Design review of an antibody Fv against a Hortaea werneckii protein

The target is a heterokaryon incompatibility domain-containing protein from the fungus Hortaea werneckii, and the sequence used may be only one domain of it.

Target sequence: MDLAQNRDGTVQKLWPLDRGSIWKPLDKEKREIRILLLQPSEEEDDALYADLEVVSLDSKPEYKAISYVWGDASDTTVMFLNGGRAIEITRSLATALRRFRDSKVFVALWADAVCINQADLQERADQVRIMGKIFAAAVQVNVWLGRLSDRGWYEPFHNFYKATDMPPTEEILQRLEFFF

Starting Fv: VH: EVQLQESGPSLVKPSQTLSLTCSVTGDSFSDLDYSWIRKFPGNKLEYMGYINDLGNTDYHPSLKSRISITRDTSKNQYYLQLNSVTTEDTATYYCASGELDVWGAGTTVTVSS VL: DIVLTQSPATLSVTPGDSVSLSCRASQSVKLYLHWYQQKSHESPRLLIKYVKYRESGIPSRFSGSGSGTDFTLSINSVETEDFGMYFCQQSYDFPATFGGGTKLEIK

Predicted starting complex, target first:
């Protein structure tokens, strides 16, 4: 039985349309991660399409990492990966992806909910162990604080630290950009 | 674009094995999942099973004892084998991509003496 | 198996009418509900995937809504080419299952 787990440890049904090549195995010894190549769209409400690409951190890939405030984990929608295979994501992440999506070009992003195979507990543990390095290697860390109409005025710094469950290093702090 | 075409016999006798081929043309073939679906007289659709891009299969529980889905990726072909058929297996058989977004034209198979 | 119940079984309308077709699941399928059209002598054609996302090439007069167990396909201003069978399908739990269909026919 193939189950995807959400960030909070709950599982997502993945049969049969989400099996196979979505999350190709990562090589821990090569320090591999997945990069989300988000397809452009000129309309904000258009469906989210993206490809996942396996790269080694040692190749110094260019990507922006997403840090976002966790919303209601039960409030989900779908995005489409690798030619149309659907996965569930939270509405919070979906709105962040739409905010960072370009109108004309693919953008390279990293988001833990999508770039880590949440159903693979060993991979998840391995990726969490290097998460500080993933954020530090990003060209920018996009901190999504949510739409003002959705959340009101939050204390942005407290929400960021709660969302990452780790204090950022000085190297990460130098890469932060805040988005509303 | 992916295109699918079913082929095989239109008439099979009871107790024999029904063998159908799905030929796939177009873009990438080995990275997709493929399914078999059949439509009975009276417009009832039944999902029969799939083979995924890793070659793993799963089948409708009512068919599991007599169905087999296999592939030959070098030929871009996917196969349905249904053993010990009865007249109740008379249907139009379709292959489809794993998201069921691309379907073949279908082939009608009659099981009759 | 998850049972999908479509109603009505037949819907007789005049071109230009707006209609709604119902699909009810025996248990929640969350967002894993899809709609197909099948005209005489044709293969099923995917119209709407994951409740509300129109497949490429599908006219905007088709729309989908719902969640959980209750789903609706709406056709605004039915055209003559829209007559035929409509099926819902769930992909939440194996095996995938289809509804019994709604026949959309000219009055």
């Amino acid at each position: 039985m193939d189950l995807a787990q959400n960030r909070d440890g709950t599982v997502q049904k993945l049969w049969p349309l989400d099996r196979g090549s979505i999350w190709k195995p990562l090589d821990k010894e090569k320090r591999e991660i997945r990069i989300l190549l988000l397809q452009p769209s000129e309309e904000e409400d258009d469906a989210l399409y993206a490809d996942l690409e396996v790269v080694s951190l040692d190749s110094k890939p260019e990507y922006k990492a997403i840090s976002y405030v966790w919303g209601d984990a039960s409030d989900t929608t779908v995005m489409f990966l690798n030619g149309g295979r659907a996965i569930e994501i939270t509405r919070s992440l979906a709105t962040a992806l739409r905010r960072f999506r370009d109108s004309k070009v693919f953008v390279a992003l990293w988001a833990d909910a999508v770039c880590i195979n949440q159903a693979d507990l060993q991979e998840r543990a391995d990726q969490v162990r290097i998460m500080g390095k993933i954020f530090a290697a990003a060209v920018q860390v996009n901190v999504w604080l949510g739409r003002l109409s959705d959340r009101g005025w939050y204390e942005p710094f407290h929400n960021f630290y709660k969302a990452t469950d780790m204090p950022p290093t000085e190297e990460i702090l130098q890469r932060l950009e805040f988005f509303f | 674009e992916v295109q699918l075409q079913e082929s095989g016999p239109s008439l099979v006798k009871p107790s024999q094995t029904l063998s159908l081929t799905c030929s796939v043309t177009g873009d990438s073939f080995s990275d997709l999942d493929y399914s078999w679906i059949r439509k009975f007289p009276g417009n009832k659709l039944e999902y029969m099973g799939y083979i995924n891009d890793l070659g793993n299969t799963d089948y409708h529980p009512s068919l599991k004892s007599r169905i087999s889905i296999t592939r030959d990726t070098s030929k871009n072909q996917y196969y349905l084998q249904l053993n010990s058929v009865t007249t109740e297996d008379t249907a139009t058989y379709y292959c489809a991509s794993g998201e069921l977004d691309v379907w073949g034209a279908g082939t009608t198979v009659t099981v009759s003496s | 198996d998850i049972v999908l119940t479509q109603s009505p079984a037949t819907l007789s309308v005049t071109p230009g009418d707006s209609v709604s077709l119902s699909c009810r699941a025996s248990q929640s399928v969350k967002l894993y509900l899809h709609w197909y059209q099948q005209k005489s002598h044709e293969s099923p054609r995917l119209l709407i995937k994951y409740v509300k996302y129109r497949e490429s090439g599908i006219p905007s007069r088709f729309s989908g809504s719902g969640s959980g167990t209750d789903f609706t396909l709406s056709i605004n201003s039915v055209e003559t080419e829209d007559f035929g069978m409509y099926f819902c399908q769930q992909s939440y739990d194996f095996p995938a299952t289809f509804g019994g269909g709604t026949k959309l026919e000219i009055k």

The site joins a loop bearing Trp15 and Pro16 to strands that display hydrophobic Val78, Phe80 and Ala86 and charged Arg85 and Glu88. Binder residues carry H: or L: for the heavy or light chain, target residues have no prefix, and numbering is sequential along each chain. All structures and binding effects here are computed, not measured. Each mutant is made from and compared with the baseline, the best design up to that point.

The first mutant changes H:aspartate 33 to leucine, H:asparagine 52 to tyrosine and L:serine 91 to threonine, and is a far poorer predicted binder. No reliable pose emerges. Leucine cannot keep the salt bridge from H:Asp33 to Arg85, a plausible cost, but the other substitutions also add bulk where there was little or no contact.

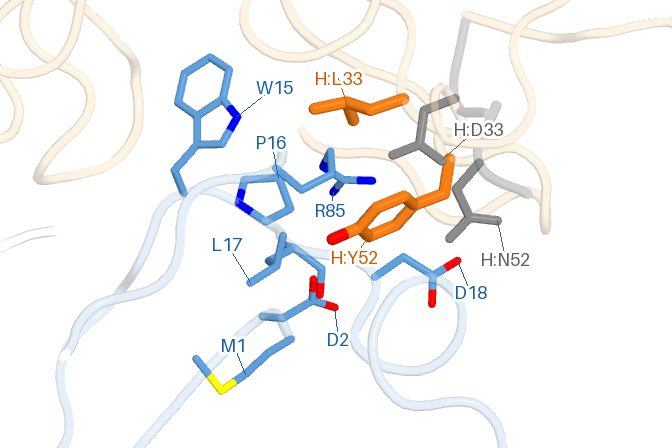
H:Asn52 to tyrosine and H:Asp33 to leucine near Trp15, Asp18 and Arg85, with old side chains gray, new ones orange and target residues blue. The close-ups each come from a single predicted structure, whose polar contacts are dashed; the text counts only contacts that most of the models share.

Changing H:phenylalanine 29 to tyrosine and L:leucine 31 to tyrosine is favored by the calculation. In CDR-L1, leucine lay against Thr77 and Val78. Tyrosine rests on Thr76 and Thr77, hydrogen bonding to the former and to the backbone of the latter. A ring with a hydroxyl seems to suit this partly polar strand. Position H:29 has no steady contact either way, though its effect is not isolated. Elsewhere, H:Asn56 gains a hydrogen bond to Asp18 and H:Glu99 to the Ala86 backbone. This mutant becomes the baseline.

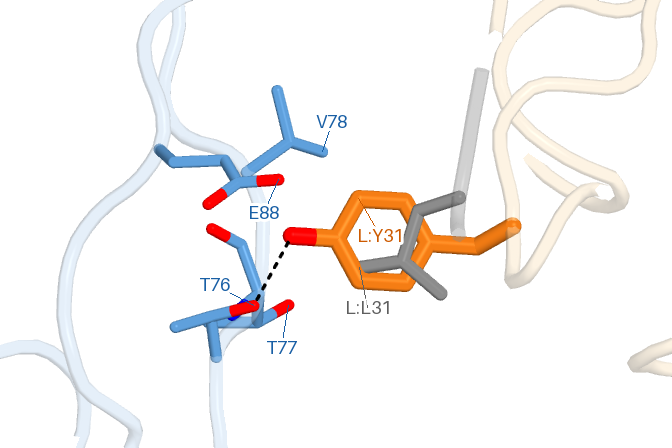
L:Leu31 to tyrosine beside Thr76, Thr77, Val78 and Glu88.

With L:lysine 30 to glutamate, L:tyrosine 31 to serine and L:tyrosine 50 to phenylalanine, the mutant is strongly disfavored and cannot be placed with confidence. Glutamate puts a negative charge where lysine paired with Glu88, and serine gives up the ring on Thr76 and Thr77. Phenylalanine removes the hydroxyl from the ring covering Val78, Phe80 and Ala86. Any of these could contribute.

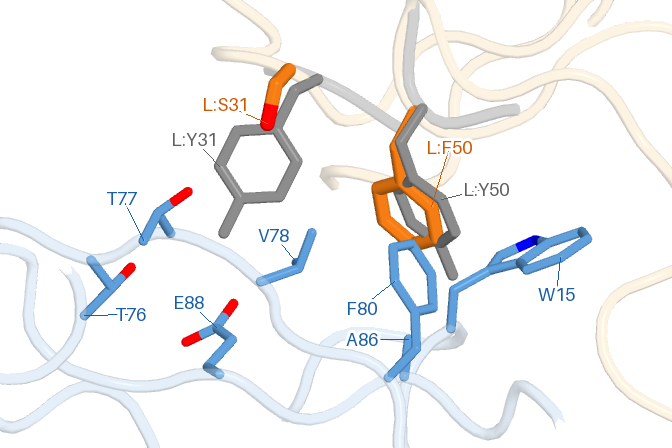
L:Tyr50 to phenylalanine and L:Tyr31 to serine near Thr76, Val78, Phe80 and Glu88.

Substituting L:tyrosine 50 to arginine and L:tyrosine 92 to serine gives a much poorer predicted binder, with no dependable pose. L:Tyr92 only grazed Lys13 and Trp15, so the likelier cause is the charge that replaces an aromatic ring over hydrophobic Val78, Phe80 and Ala86.

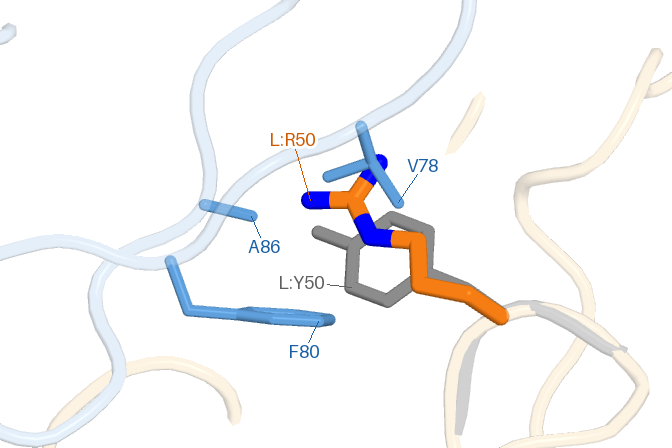
L:Tyr50 to arginine, overlaid on the baseline pose, with Val78, Phe80 and Ala86.

The combination of H:aspartate 33 to proline, L:valine 29 to isoleucine and L:tyrosine 31 to arginine is heavily disfavored. L:Arg31 hydrogen bonds to Thr76 and pairs with Glu88, but the Thr77 contacts go, and L:Lys30 loses its own bridge to Glu88. Likewise, proline gives up the bridge to Arg85 while H:Asp31 gains it. The new charge pairs may simply replace old ones, leaving the lost ring uncompensated. Position L:29 stays out of steady contact.

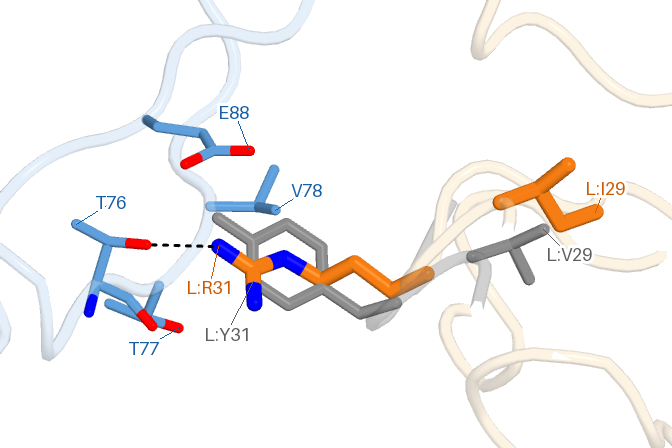
L:Tyr31 to arginine and L:Val29 to isoleucine near Thr76, Thr77, Val78 and Glu88.

A better predicted binder results from H:leucine 54 to tyrosine, L:lysine 30 to arginine and L:tyrosine 92 to glutamate. In CDR-H2, tyrosine settles against Gly20, which leucine scarcely reached; glycine's lack of a side chain can let a ring lie close. L:Glu92 turns a glancing contact with Lys13 into a salt bridge and a backbone hydrogen bond. L:Arg30 keeps the Glu88 bridge, although it drops the hydrogen bond to Thr76 and approaches the like charge of Lys13. The pose shifts, bringing H:Asp33 onto Arg19 and parting H:Asn56 from Asp18, so credit is hard to divide. All three substitutions are carried forward.

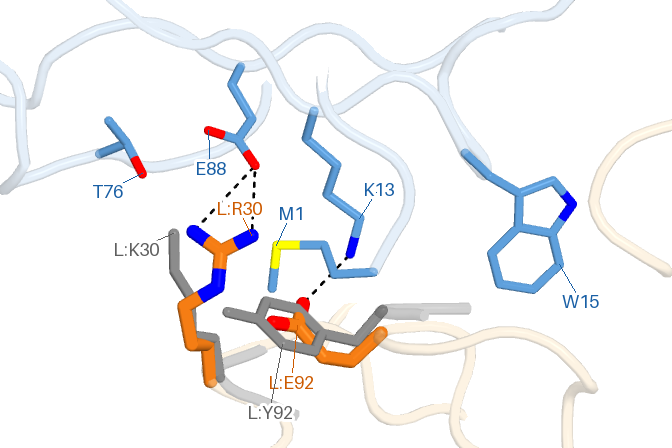
L:Tyr92 to glutamate and L:Lys30 to arginine with Lys13, Trp15, Thr76 and Glu88.

Changing H:serine 30 to aspartate, H:aspartate 33 to proline and L:aspartate 93 to glutamate leaves predicted binding about the same, and the baseline stays. Positions H:30 and L:93 have little or no contact before or after. Proline abandons a salt bridge with Arg19, while L:Ala96 gains packing on Trp15. Either the bridge is worth little in this pose, or the changes offset each other.

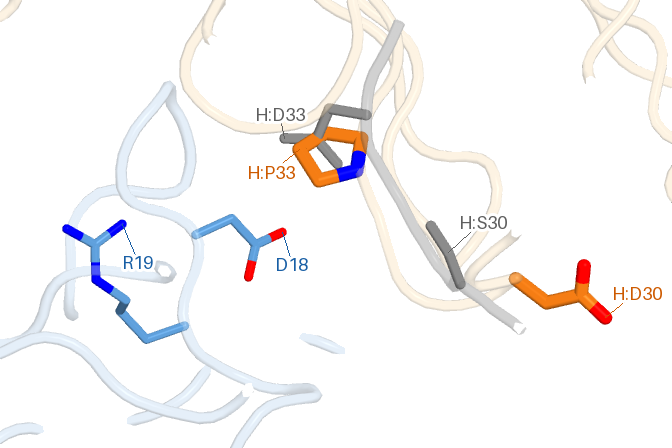
H:Asp33 to proline and H:Ser30 to aspartate near Asp18 and Arg19.

The calculation disfavors H:glutamate 99 to glutamine, L:tyrosine 53 to phenylalanine and L:glutamate 92 to histidine. Each removes a polar link. H:Gln99 leans on Arg85 instead of bonding to the Ala86 backbone, and L:His92 only brushes Gln12 and Lys13. L:Phe53 stays on Ala47 and Val78 but leaves Phe80 and, lacking a hydroxyl, cannot hydrogen bond to Arg98. These losses, together with a shifted pose, probably explain the decline.

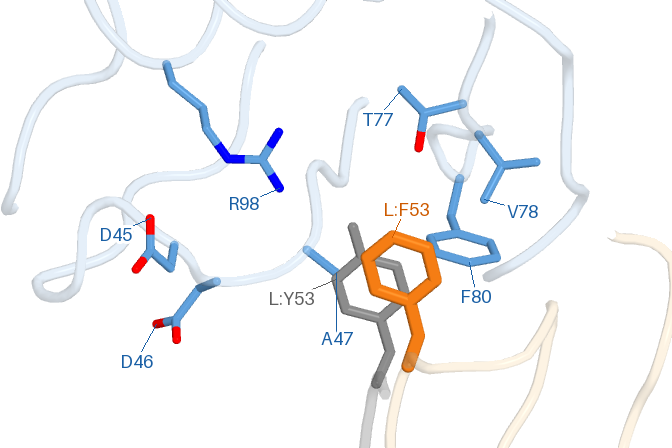
L:Tyr53 to phenylalanine among Ala47, Val78, Phe80 and Arg98.

The mutant with L:tyrosine 31 to asparagine and L:alanine 96 to leucine is a far poorer predicted binder. Its pose is too uncertain to read. Asparagine can hydrogen bond but is unlikely to cover Thr76, Thr77, Val78 and Glu88 as the ring did. Leucine may also crowd Trp15, which alanine just touched.

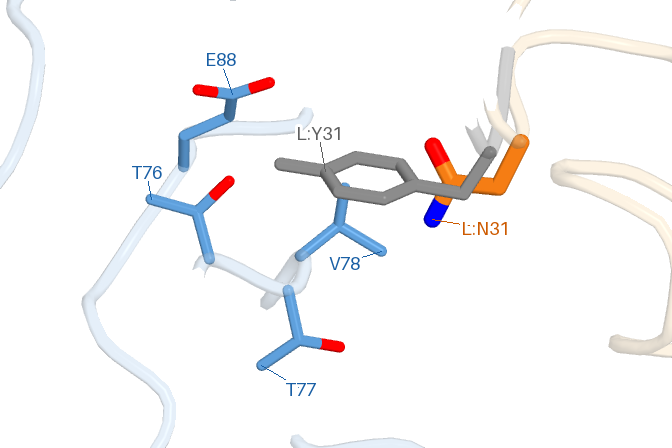
L:Tyr31 to asparagine beside Thr76, Thr77, Val78 and Glu88.

Together, H:aspartate 33 to arginine, L:valine 51 to threonine and L:serine 91 to aspartate make a better predicted binder. In place of aspartate's bridge to Arg19, H:Arg33 lies along Trp15 and Asp18 and hydrogen bonds to the backbone of Leu14 and Pro16. Its length and hydrogen bond donors appear well matched to the loop's carbonyls. In CDR-L3, L:Asp91 keeps serine's packing on Trp15 and adds a backbone hydrogen bond, while position L:51 makes no steady contact. H:Tyr54 now reaches Arg7, although H:Glu99 loses its Ala86 bond and H:Asp53 nears the like charge of Asp18. This mutant is the new baseline.

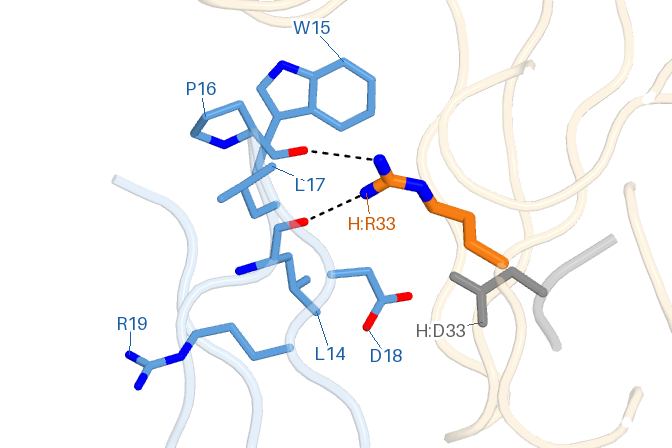
H:Asp33 to arginine along the target loop from Leu14 to Arg19.

Changing H:arginine 33 to serine, H:tyrosine 54 to lysine and L:glutamate 92 to tyrosine is disfavored. None of the new side chains holds a steady contact. Serine seems too short for the loop backbone, and lysine does not replace the ring on Asn6, Arg7 and Gly20. L:Glu92 by now only skimmed Trp15 and Pro16, so the heavy chain losses look more important. The pose also shifts, breaking the hydrogen bonds from L:Tyr53 to Arg98 and L:Asp91 to Trp15.

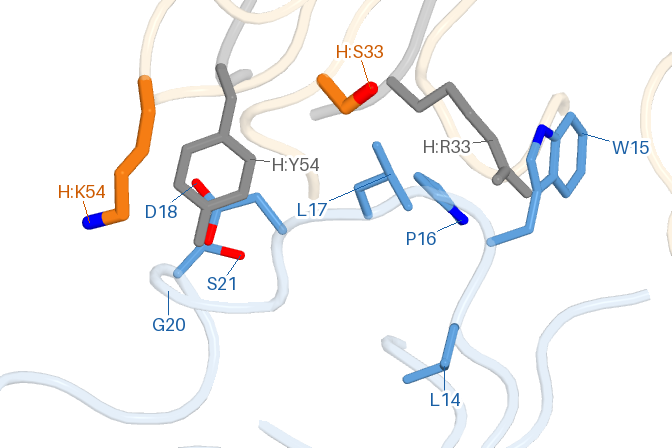
H:Arg33 to serine and H:Tyr54 to lysine near Leu14, Trp15, Pro16, Asp18 and Gly20.

The substitutions L:tyrosine 31 to arginine, L:tyrosine 50 to tryptophan and L:aspartate 93 to glutamate are strongly disfavored, and yield no trustworthy pose. The ring on Thr76, Thr77 and Val78 is removed, and tryptophan may be too large for tyrosine's place among Leu17, Val78, Phe80 and Ala86. Peripheral L:Glu93, already seen in a neutral mutant, is a less likely cause.

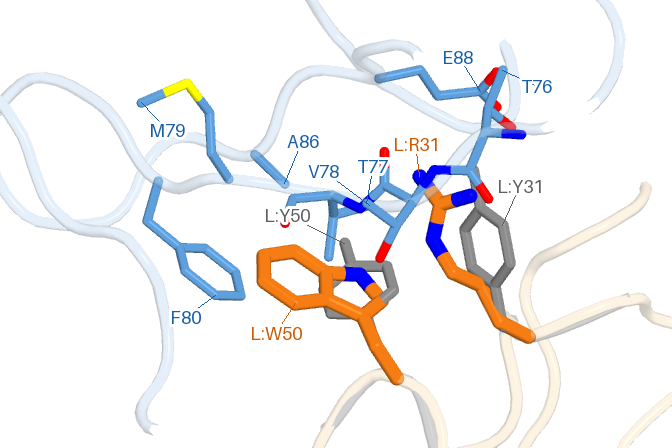
L:Tyr50 to tryptophan and L:Tyr31 to arginine, overlaid on the baseline pose, with Thr76, Val78, Phe80 and Ala86.

A much poorer predicted binder comes from H:arginine 33 to phenylalanine, H:aspartate 53 to serine and L:tyrosine 32 to glutamate. The model finds no convincing pose. Phenylalanine cannot supply arginine's hydrogen bonds to the loop. Glutamate replaces a ring that touched Pro16 and Leu17 and hydrogen bonded to Glu88, which it would probably repel. Any relief from removing the H:Asp53 charge near Asp18 is not enough.

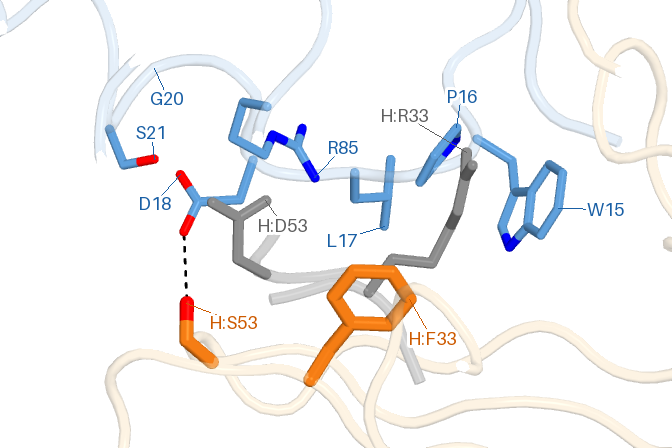
H:Arg33 to phenylalanine and H:Asp53 to serine near Trp15, Pro16, Asp18 and Gly20.

With H:asparagine 56 to tyrosine and L:glutamate 92 to tryptophan, the mutant is heavily disfavored. Both original residues touched the target only lightly. L:Trp92 reaches Gln12, but H:Tyr56 finds no steady partner. Meanwhile H:Arg33 loses its Leu14 and Asp18 contacts, and H:Tyr54 leaves Arg7. The added bulk may disturb the hold on the loop, though the contacts do not fully explain so large a drop.

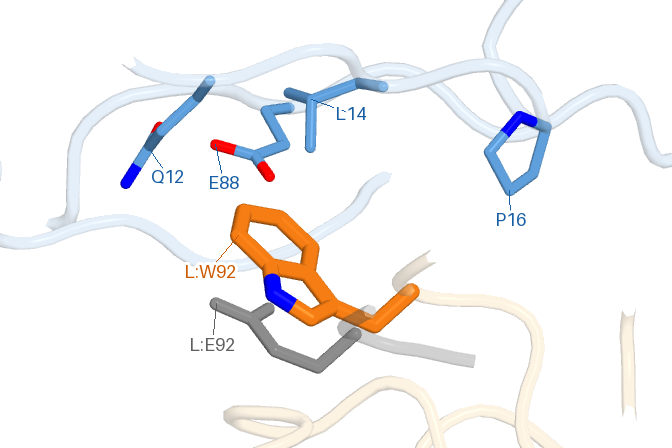
L:Glu92 to tryptophan near Gln12, Leu14, Pro16 and Glu88.

The best design carries H:Tyr29, H:Arg33, H:Tyr54, L:Arg30, L:Tyr31, L:Thr51, L:Asp91 and L:Glu92. It is a far better predicted binder than the starting Fv, with moderate confidence in the modelled interface.

Final Fv: VH: EVQLQESGPSLVKPSQTLSLTCSVTGDSYSDLRYSWIRKFPGNKLEYMGYINDYGNTDYHPSLKSRISITRDTSKNQYYLQLNSVTTEDTATYYCASGELDVWGAGTTVTVSS VL: DIVLTQSPATLSVTPGDSVSLSCRASQSVRYYLHWYQQKSHESPRLLIKYTKYRESGIPSRFSGSGSGTDFTLSINSVETEDFGMYFCQQDEDFPATFGGGTKLEIK

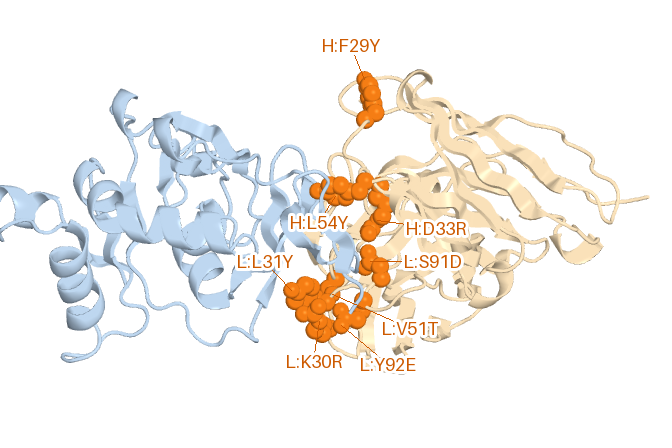
The whole final complex, with the target pale blue, the binder pale orange and side chains that differ from the start as orange spheres.

The predictions favor tyrosines across the target's strands: L:Tyr31 on Thr76 and Thr77, L:Tyr50 on Val78, Phe80 and Ala86, and L:Tyr53 on Phe80 with its hydroxyl toward Arg98. They favor a positive residue at L:30 and the hydroxyl of L:Tyr32 facing Glu88. On the loop side, they favor arginine at H:33 to reach the backbone and tyrosine at H:54 against Gly20, with H:Tyr47, H:Tyr50, L:Asp91, L:Phe94 and L:Ala96 gathered around Trp15.

The calculation disfavors mutants that replace L:Tyr31 or L:Tyr50, put acids opposite Glu88, or add bulk at H:56 and L:92 together. Because every mutant combines substitutions, these preferences for individual positions remain inferences.